The target is glutaredoxin from Finegoldia.

Target sequence: MFEINVYTTNDDPLYDKTIKCIKDVLGEEDFNTYVRVLNIAKNEVSKEFLLENKINCVPVVRCNNYLVVGYDPEKIEKYINKGFDEYMQSKK

Starting nanobody (VHH), numbered sequentially along the chain: DVQLVESGGGLVQPGGSLRLSCAASESDISPLIMAWYRQGPGEQRELVAVILKGGYTSYADSVKGRFTISRDNAKNMVYLLMSNLRPEDTAVYYCNRFNHGPWGQGTQVTVSS

Folding the sequences together gives this model.
């Protein structure tokens, strides 16, 4: 299943810019289908994932094995695109 | 609900080219991820190409380098330019949103000498 995870909190000042960036790449309706927003204050598994990867800040955008820490719109677009390339290859 | 009609299929010799068209109505496709699929005789439908809202394109390995997906949002159209066609490209081709149904009638492409 193709999926993008956004790790955030209620107080993440970069959240709105991060979401807008993803919607510009994917589309608004496809955002609702493929993007999961994970509040690490309310989701212990998501918080542990970041700790295991030694990440101490939000937002983090995850696509497959790629992580973007902080707001980096060029990497967000790049890794979403790479995620689609990997998805297309896995559909043999 | 987006209504999609595929066209442009036909009989072509190996090595030939075809351009498939997908005319969308009822809804604007410009904010959507669009895709081409195909289904060969006795096979399951397979994803062939995808184009994101932002314009990025990606392809199945079997067609990469030979097929080009594109879109014209002003005309509400999606295209598949197929070059260097092979007999194994013989299939009914379908246009749709990425990972969405239902399916239209499709357009038949037959590659045979």
């Amino acid at each position: 299943m193709f999926e993008i995870n956004v790790y955030t909190t209620n107080d993440d000042p970069l959240y709105d810019k991060t979401i807008k960036c993803i919607k510009d790449v994917l589309g608004e309706e496809d955002f609702n289908t493929y993007v999961r927003v994970l509040n690490i204050a309310k989701n212990e598994v998501s918080k542990e994932f970041l700790l295991e990867n030694k990440i101490n800040c939000v937002p983090v955008v995850r696509c497959n094995n790629y992580l973007v820490v902080g707001y980096d719109p060029e990497k967000i677009e790049k890794y979403i695109n790479k995620g689609f390339d990997e998805y297309m290859q896995s559909k043999k | 609900d987006v209504q999609l009609v595929e066209s442009g299929g036909g009989l072509v010799q190996p090595g030939g080219s075809l351009r498939l068209s997908c005319a969308a109505s009822e809804s604007d496709i410009s904010p959507l991820i669009m895709a081409w699929y195909r289904q060969g005789p006795g096979e399951q439908r397979e994803l062939v190409a995808v184009i994101l809202k932002g314009g990025y394109t990606s392809y199945a390995d079997s067609v990469k380098g030979r097929f080009t997906i594109s879109r014209d949002n002003a005309k509400n159209m999606v295209y598949l330019l197929m070059s260097n066609l092979r007999p194994e490209d013989t299939a009914v081709y379908y246009c749709n949103r990425f990972n969405h149904g239902p399916w239209g009638q499709g357009t038949q492409v037959t590659v045979s000498s």

All structures and binding changes here come from a model's predictions for each variant, and none is measured.

## Candidate 1

With L to N at position 32 introduced, the binder's predicted affinity holds steady. In CDR1, L32 only grazes target E29 and D30, whereas N32 hydrogen bonds to E29. Elsewhere, binder K53 gains a salt bridge to target D24, while binder R97 and D61 lose theirs to target D30 and K92. Gains and losses may cancel. The starting design remains the parent sequence.

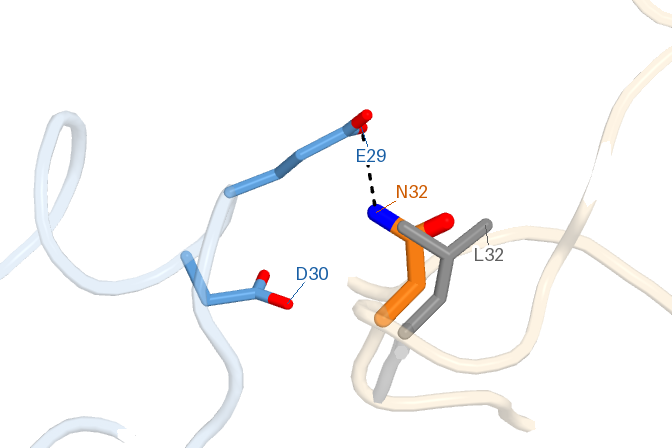
L to N at position 32 near target E29 and D30, with the old side chain gray, the new one orange and target residues blue. In every panel, a dashed line is a polar contact in that particular model; the text goes by what most predictions agree on, which may be fewer bonds.

## Candidate 2

The S to L substitution at position 58 seems to hurt predicted binding badly. S58, in CDR2, hydrogen bonds to target D85, and with leucine the model cannot place the binder reliably. Leucine has no hydroxyl to offer and probably crowds the charged carboxylate with hydrocarbon. S58 stays.

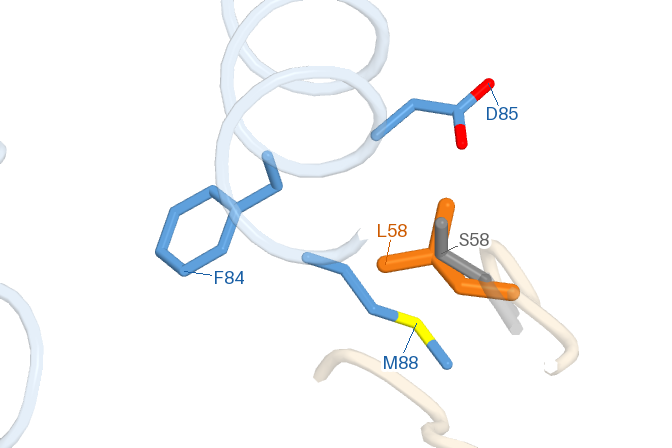
S to L at position 58, with target F84, D85 and M88.

## Candidate 3

The substitution under evaluation is V to Y at position 50, and the result is predicted to bind far more loosely than the parent sequence. V50, in CDR2, rests against target M88, a compact hydrophobic pairing. Tyrosine leaves no dependable model of the complex, perhaps because its ring needs more room than this spot allows. V50 is kept.

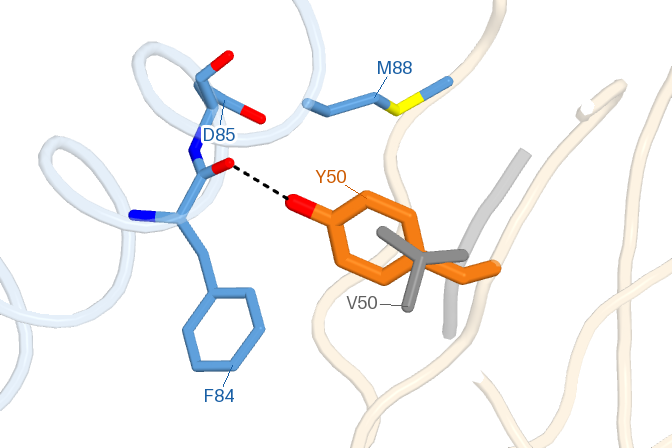
V to Y at position 50, with target F84, D85 and M88.

## Candidate 4

For H to Q at position 100, the model expects binding to rise. H100, in CDR3, has no consistent contact with the target, while Q100 brushes target T33 and Y34. The salt bridge from binder D61 to target K92 disappears. A flexible amide may suit this polar edge, but such light contact hardly explains the gain. This candidate becomes the parent sequence.

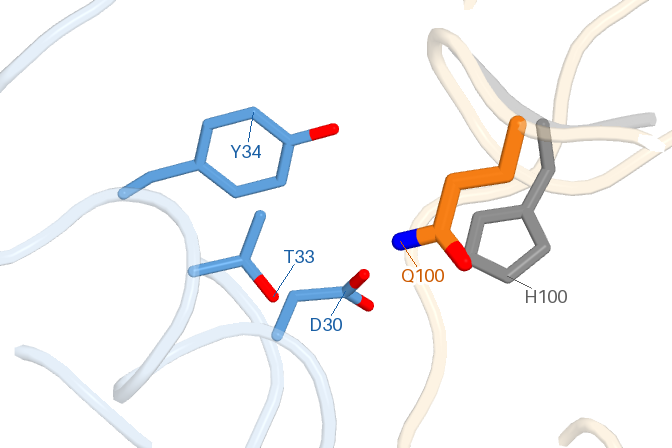
H to Q at position 100, with target D30, T33 and Y34.

## Candidate 5

Here I to F at position 33 lowers predicted binding sharply. I33, in CDR1, nestles against target L26, D30 and Y34, and its backbone hydrogen bonds to D30. With phenylalanine, the binder's placement becomes uncertain. Both side chains are hydrophobic, so size and shape are the likely problem: a rigid ring may not fit where the branched chain does. I33 stays.

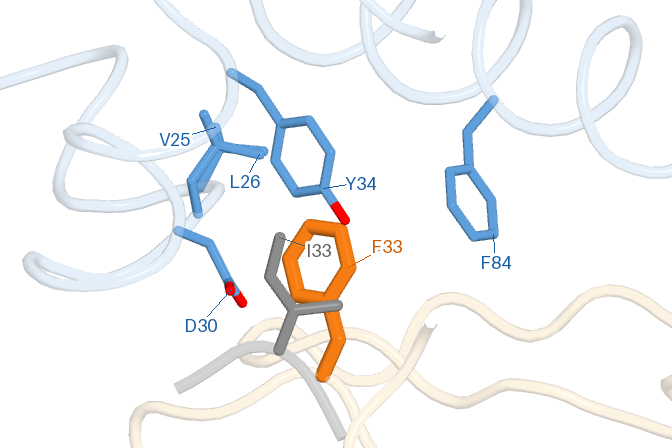
I to F at position 33, with target V25, L26, D30, Y34 and F84.

## Candidate 6

In terms of predicted binding, F to V at position 98 makes the binder far inferior to the parent sequence. F98, in CDR3, sits in an aromatic cluster of target F2, Y34, F84 and Y87, with a backbone hydrogen bond to Y34. Valine reaches only Y34. Binder N99 also trades its hydrogen bond to target Y87 for bonds to D30 and Y34. Valine probably leaves much of the cluster unfilled, and it is dropped.

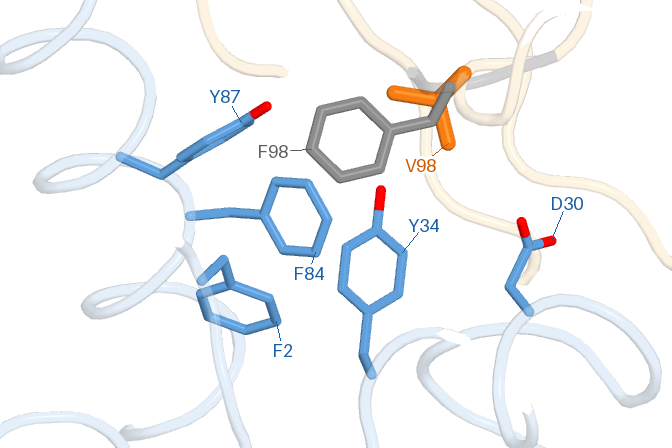
F to V at position 98, with target F2, D30, Y34, F84 and Y87.

## Candidate 7

Once K to Q at position 53 is introduced, the computed affinity falls. In the parent sequence, K53 of CDR2 forms salt bridges with target D24 and E28, bonds backbone to backbone with L26, and lies along G27 and E28. Q53 touches G27 and hydrogen bonds to its backbone. A neutral amide seems a poor replacement for a positive charge beside this acidic stretch. K53 is retained.

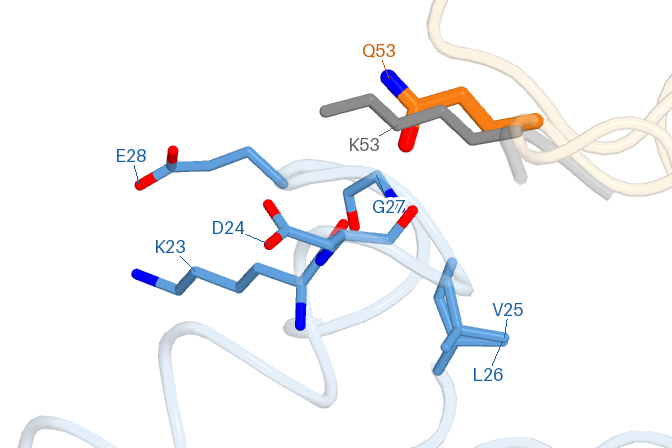
K to Q at position 53, with target residues K23 through E28.

## Candidate 8

The G to P substitution at position 54 seems to do nothing to predicted binding. G54, in CDR2, makes a backbone hydrogen bond with the backbone of target V25. Proline, which lacks a backbone NH, loses that bond but sets its ring against V25. The new packing may offset the loss. The parent sequence is unchanged.

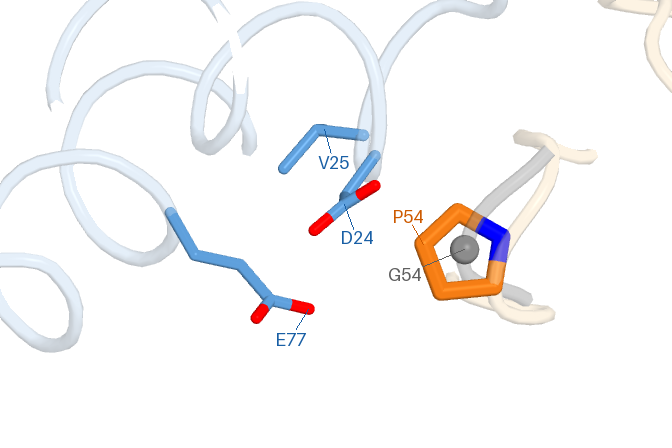
G to P at position 54, with target D24, V25 and E77.

## Candidate 9

Next comes L to F at position 52, and the resulting binder is expected to be as tight as the parent sequence. L52, in CDR2, leans on target F84. Phenylalanine keeps that contact and extends to target V25 and L26. This hydrophobic patch apparently has room for a ring, though the wider contact brings no predicted benefit. L52 stays.

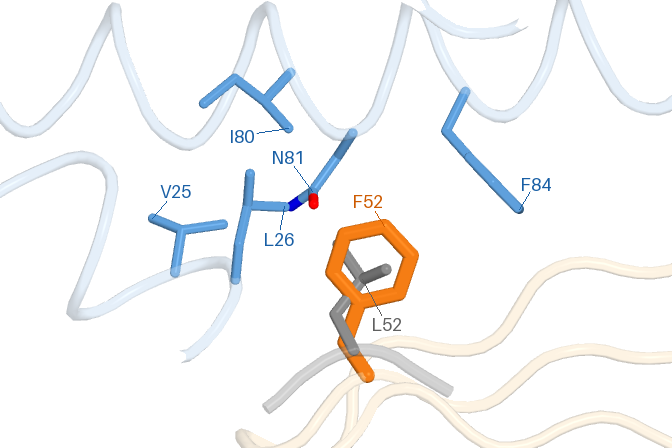
L to F at position 52, with target V25, L26, I80, N81 and F84.

## Candidate 10

For Y to R at position 56, the model expects binding to fall. Y56, in CDR2, lies across target N81 and D85 and hydrogen bonds to D85. Arginine touches only N81, forming no salt bridge with D85 despite its opposite charge. The rigid ring probably holds a hydrogen bond donor where the flexible chain does not. Y56 is kept.

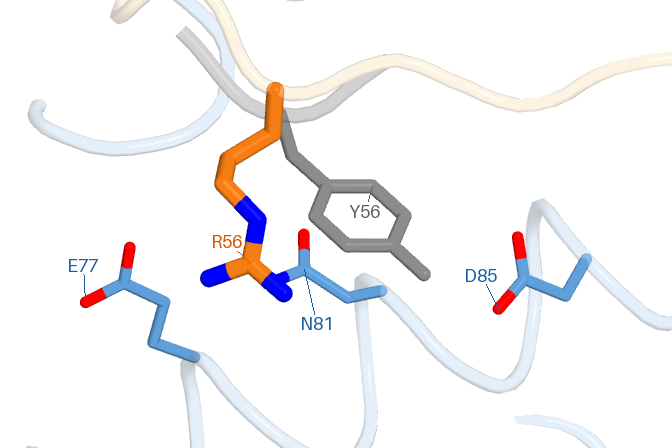
Y to R at position 56, with target E77, N81 and D85.

## Candidate 11

Here P to E at position 31 raises predicted binding. P31, in CDR1, contacts target E29 and shares a backbone hydrogen bond with E28. E31 makes only glancing contact with target L26, G27 and D30. The contacts do not explain the gain, especially with a negative charge added near an acidic surface. Removing proline might let the loop settle differently. This candidate is the new parent sequence.

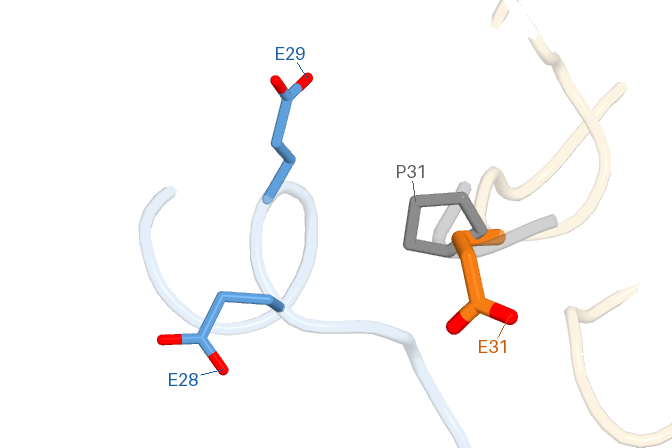
P to E at position 31, with target E28 and E29.

## Candidate 12

In the predictions, F to Y at position 98 leaves the binder far inferior to the parent sequence. Tyrosine still meets target Y34, F84 and Y87, but loses F2 and the backbone hydrogen bond to Y34. Binder L47 and N99 also lose their contacts with target Y87. The added hydroxyl may displace the ring within a snug, nonpolar site. Together with the valine result, this suggests a close fit to phenylalanine, which stays.

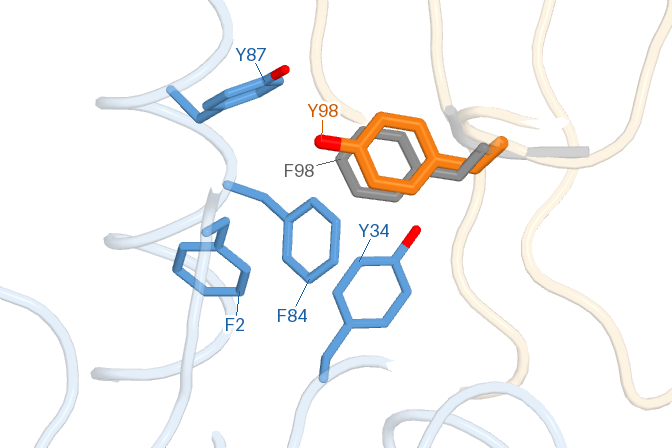
F to Y at position 98, with target F2, Y34, F84 and Y87.

## Candidate 13

With E to S at position 31 and L to R at position 52 introduced together, predicted affinity drops steeply. S31 skims the same target residues as E31. R52 keeps the contact with target F84 and adds packing against V25, hydrogen bonds to N81 and the V25 backbone, and a salt bridge with E77. Burying a charge in a hydrophobic patch could cost more than these bonds repay, but neither substitution is tested alone. Both are discarded.

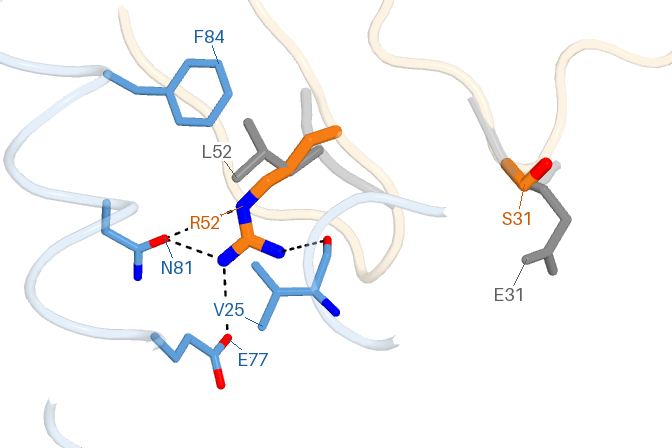
L to R at position 52 and E to S at position 31, with target V25, E77, N81 and F84.

## Candidate 14

The pairing of G to S at position 54 with N to L at position 99 seems to help predicted binding. In the current parent sequence, G54 only grazes target D24 and V25, while S54 sits against V25 and hydrogen bonds with it backbone to backbone. In CDR3, L99 replaces the hydrogen bond from N99 to target Y87 with hydrophobic packing. Binder K53 also gains a backbone bond to target V25, and binder R97 moves against target E29. Either substitution could be responsible, and both pass into the new parent sequence.

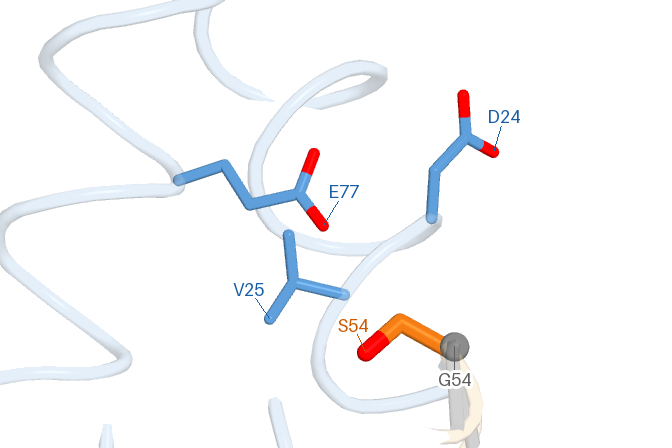
G to S at position 54, with target D24, V25 and E77.

## Candidate 15

This candidate combines S to R at position 54 with Y to L at position 56, and it is predicted to bind more loosely than the parent sequence. R54 keeps the V25 contacts and adds a salt bridge with target E77. L56 touches target E77 and N81 but gives up D85. Binder T57 and S58 gain hydrogen bonds to target N81, while binder K53 loses its bond to target V25. Losing D85 is a plausible cause, as it also accompanies the decline in candidate 10, but the two effects cannot be separated. Neither substitution is kept.

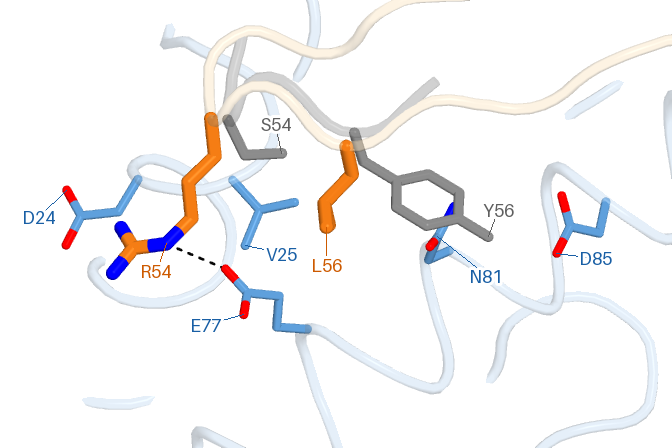
S to R at position 54 and Y to L at position 56, with target D24, V25, E77, N81 and D85.

## Candidate 16

For Q to H at position 100, the model expects binding to hold. Q100 now hydrogen bonds to target Y34, which the restored histidine only brushes. That bond appears dispensable, and the advantage glutamine shows in candidate 4 may depend on the surrounding sequence. Q100 remains.

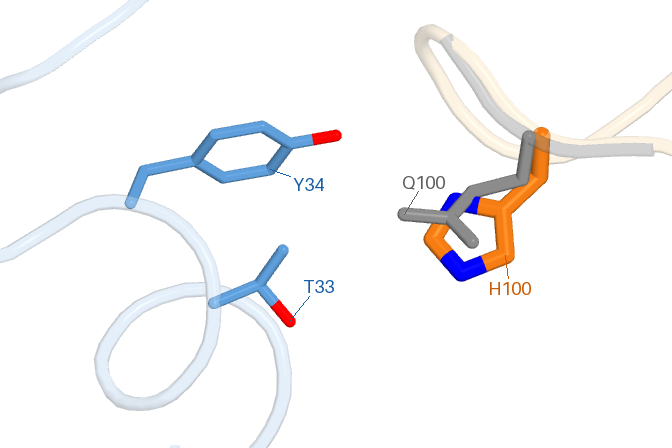
Q to H at position 100, with target T33 and Y34.

## Candidate 17

Here I to W at position 33 and S to F at position 58 together lower predicted binding drastically. In the parent sequence, I33 fits among target L26, D30, Y34 and F84, and S58 hydrogen bonds to target D85. The variant has no trustworthy bound arrangement. Larger side chains at each position already fare badly alone, in candidates 2 and 5, so crowding at either could suffice. Both substitutions are dropped.

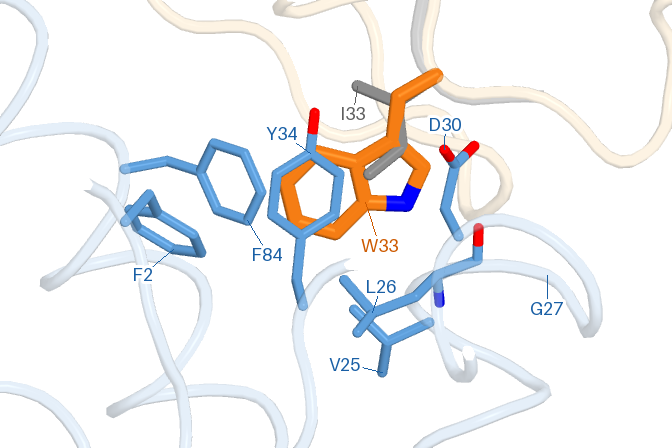
I to W at position 33, overlaid on the earlier design's pose, with target F2, V25, L26, G27, D30, Y34 and F84.

## Candidate 18

As far as predicted binding goes, S to N at position 54 leaves the binder on par with the parent sequence. Asparagine preserves the packing and backbone bond with target V25 and adds a hydrogen bond to target E77. That bond may be too exposed to water to add much. S54 stays.

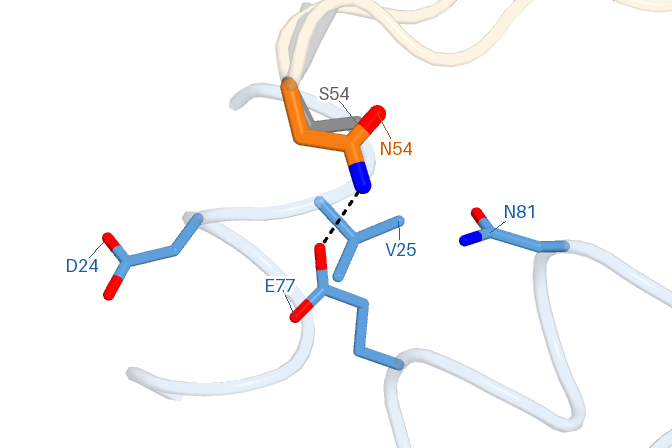
S to N at position 54, with target D24, V25, E77 and N81.

## The final design

Candidate 14 is the best overall, with a confidently modelled interface and predicted binding far stronger than the starting design's. It carries P to E at position 31, G to S at position 54, N to L at position 99 and H to Q at position 100.

Final sequence: DVQLVESGGGLVQPGGSLRLSCAASESDISELIMAWYRQGPGEQRELVAVILKSGYTSYADSVKGRFTISRDNAKNMVYLLMSNLRPEDTAVYYCNRFLQGPWGQGTQVTVSS

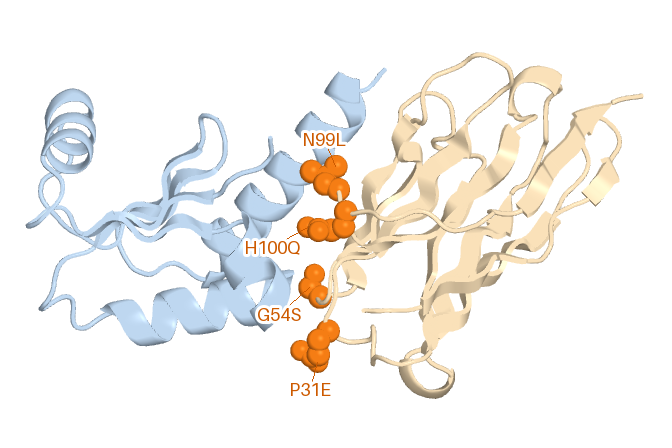
The final complex, with the target pale blue, the binder pale orange and side chains that differ from the start as orange spheres.

## What the target wants

The predictions favor a closely fitted hydrophobic core. Binder position 98 needs phenylalanine among target F2, Y34, F84 and Y87, and position 33 suits isoleucine against target L26, D30, Y34 and F84. A compact valine at 50 meets target M88, while leucine or phenylalanine at 52 covers target F84.

Around that core, they favor Y56 and a small, polar S58 on the binder, both hydrogen bonding to target D85, and a positive K53 near the acidic stretch from target D24 to E28. Binder R97, never varied, pairs with target E29 and D30. Positions 32, 54 and 100 tolerate alternatives. Glutamate is preferred to proline at 31 for unclear reasons, and S54 and L99 are supported only as a pair.

The predictions argue against aromatic rings at 33 or 50, hydrophobic bulk at 58, valine or tyrosine at 98, neutralizing 53 and giving up the contacts with target D85. Arginine at 52 is suspect but never isolated. Extra hydrogen bonds and salt bridges, including those to target E77, bring no dependable predicted gain, so preserving the fit of the core comes first.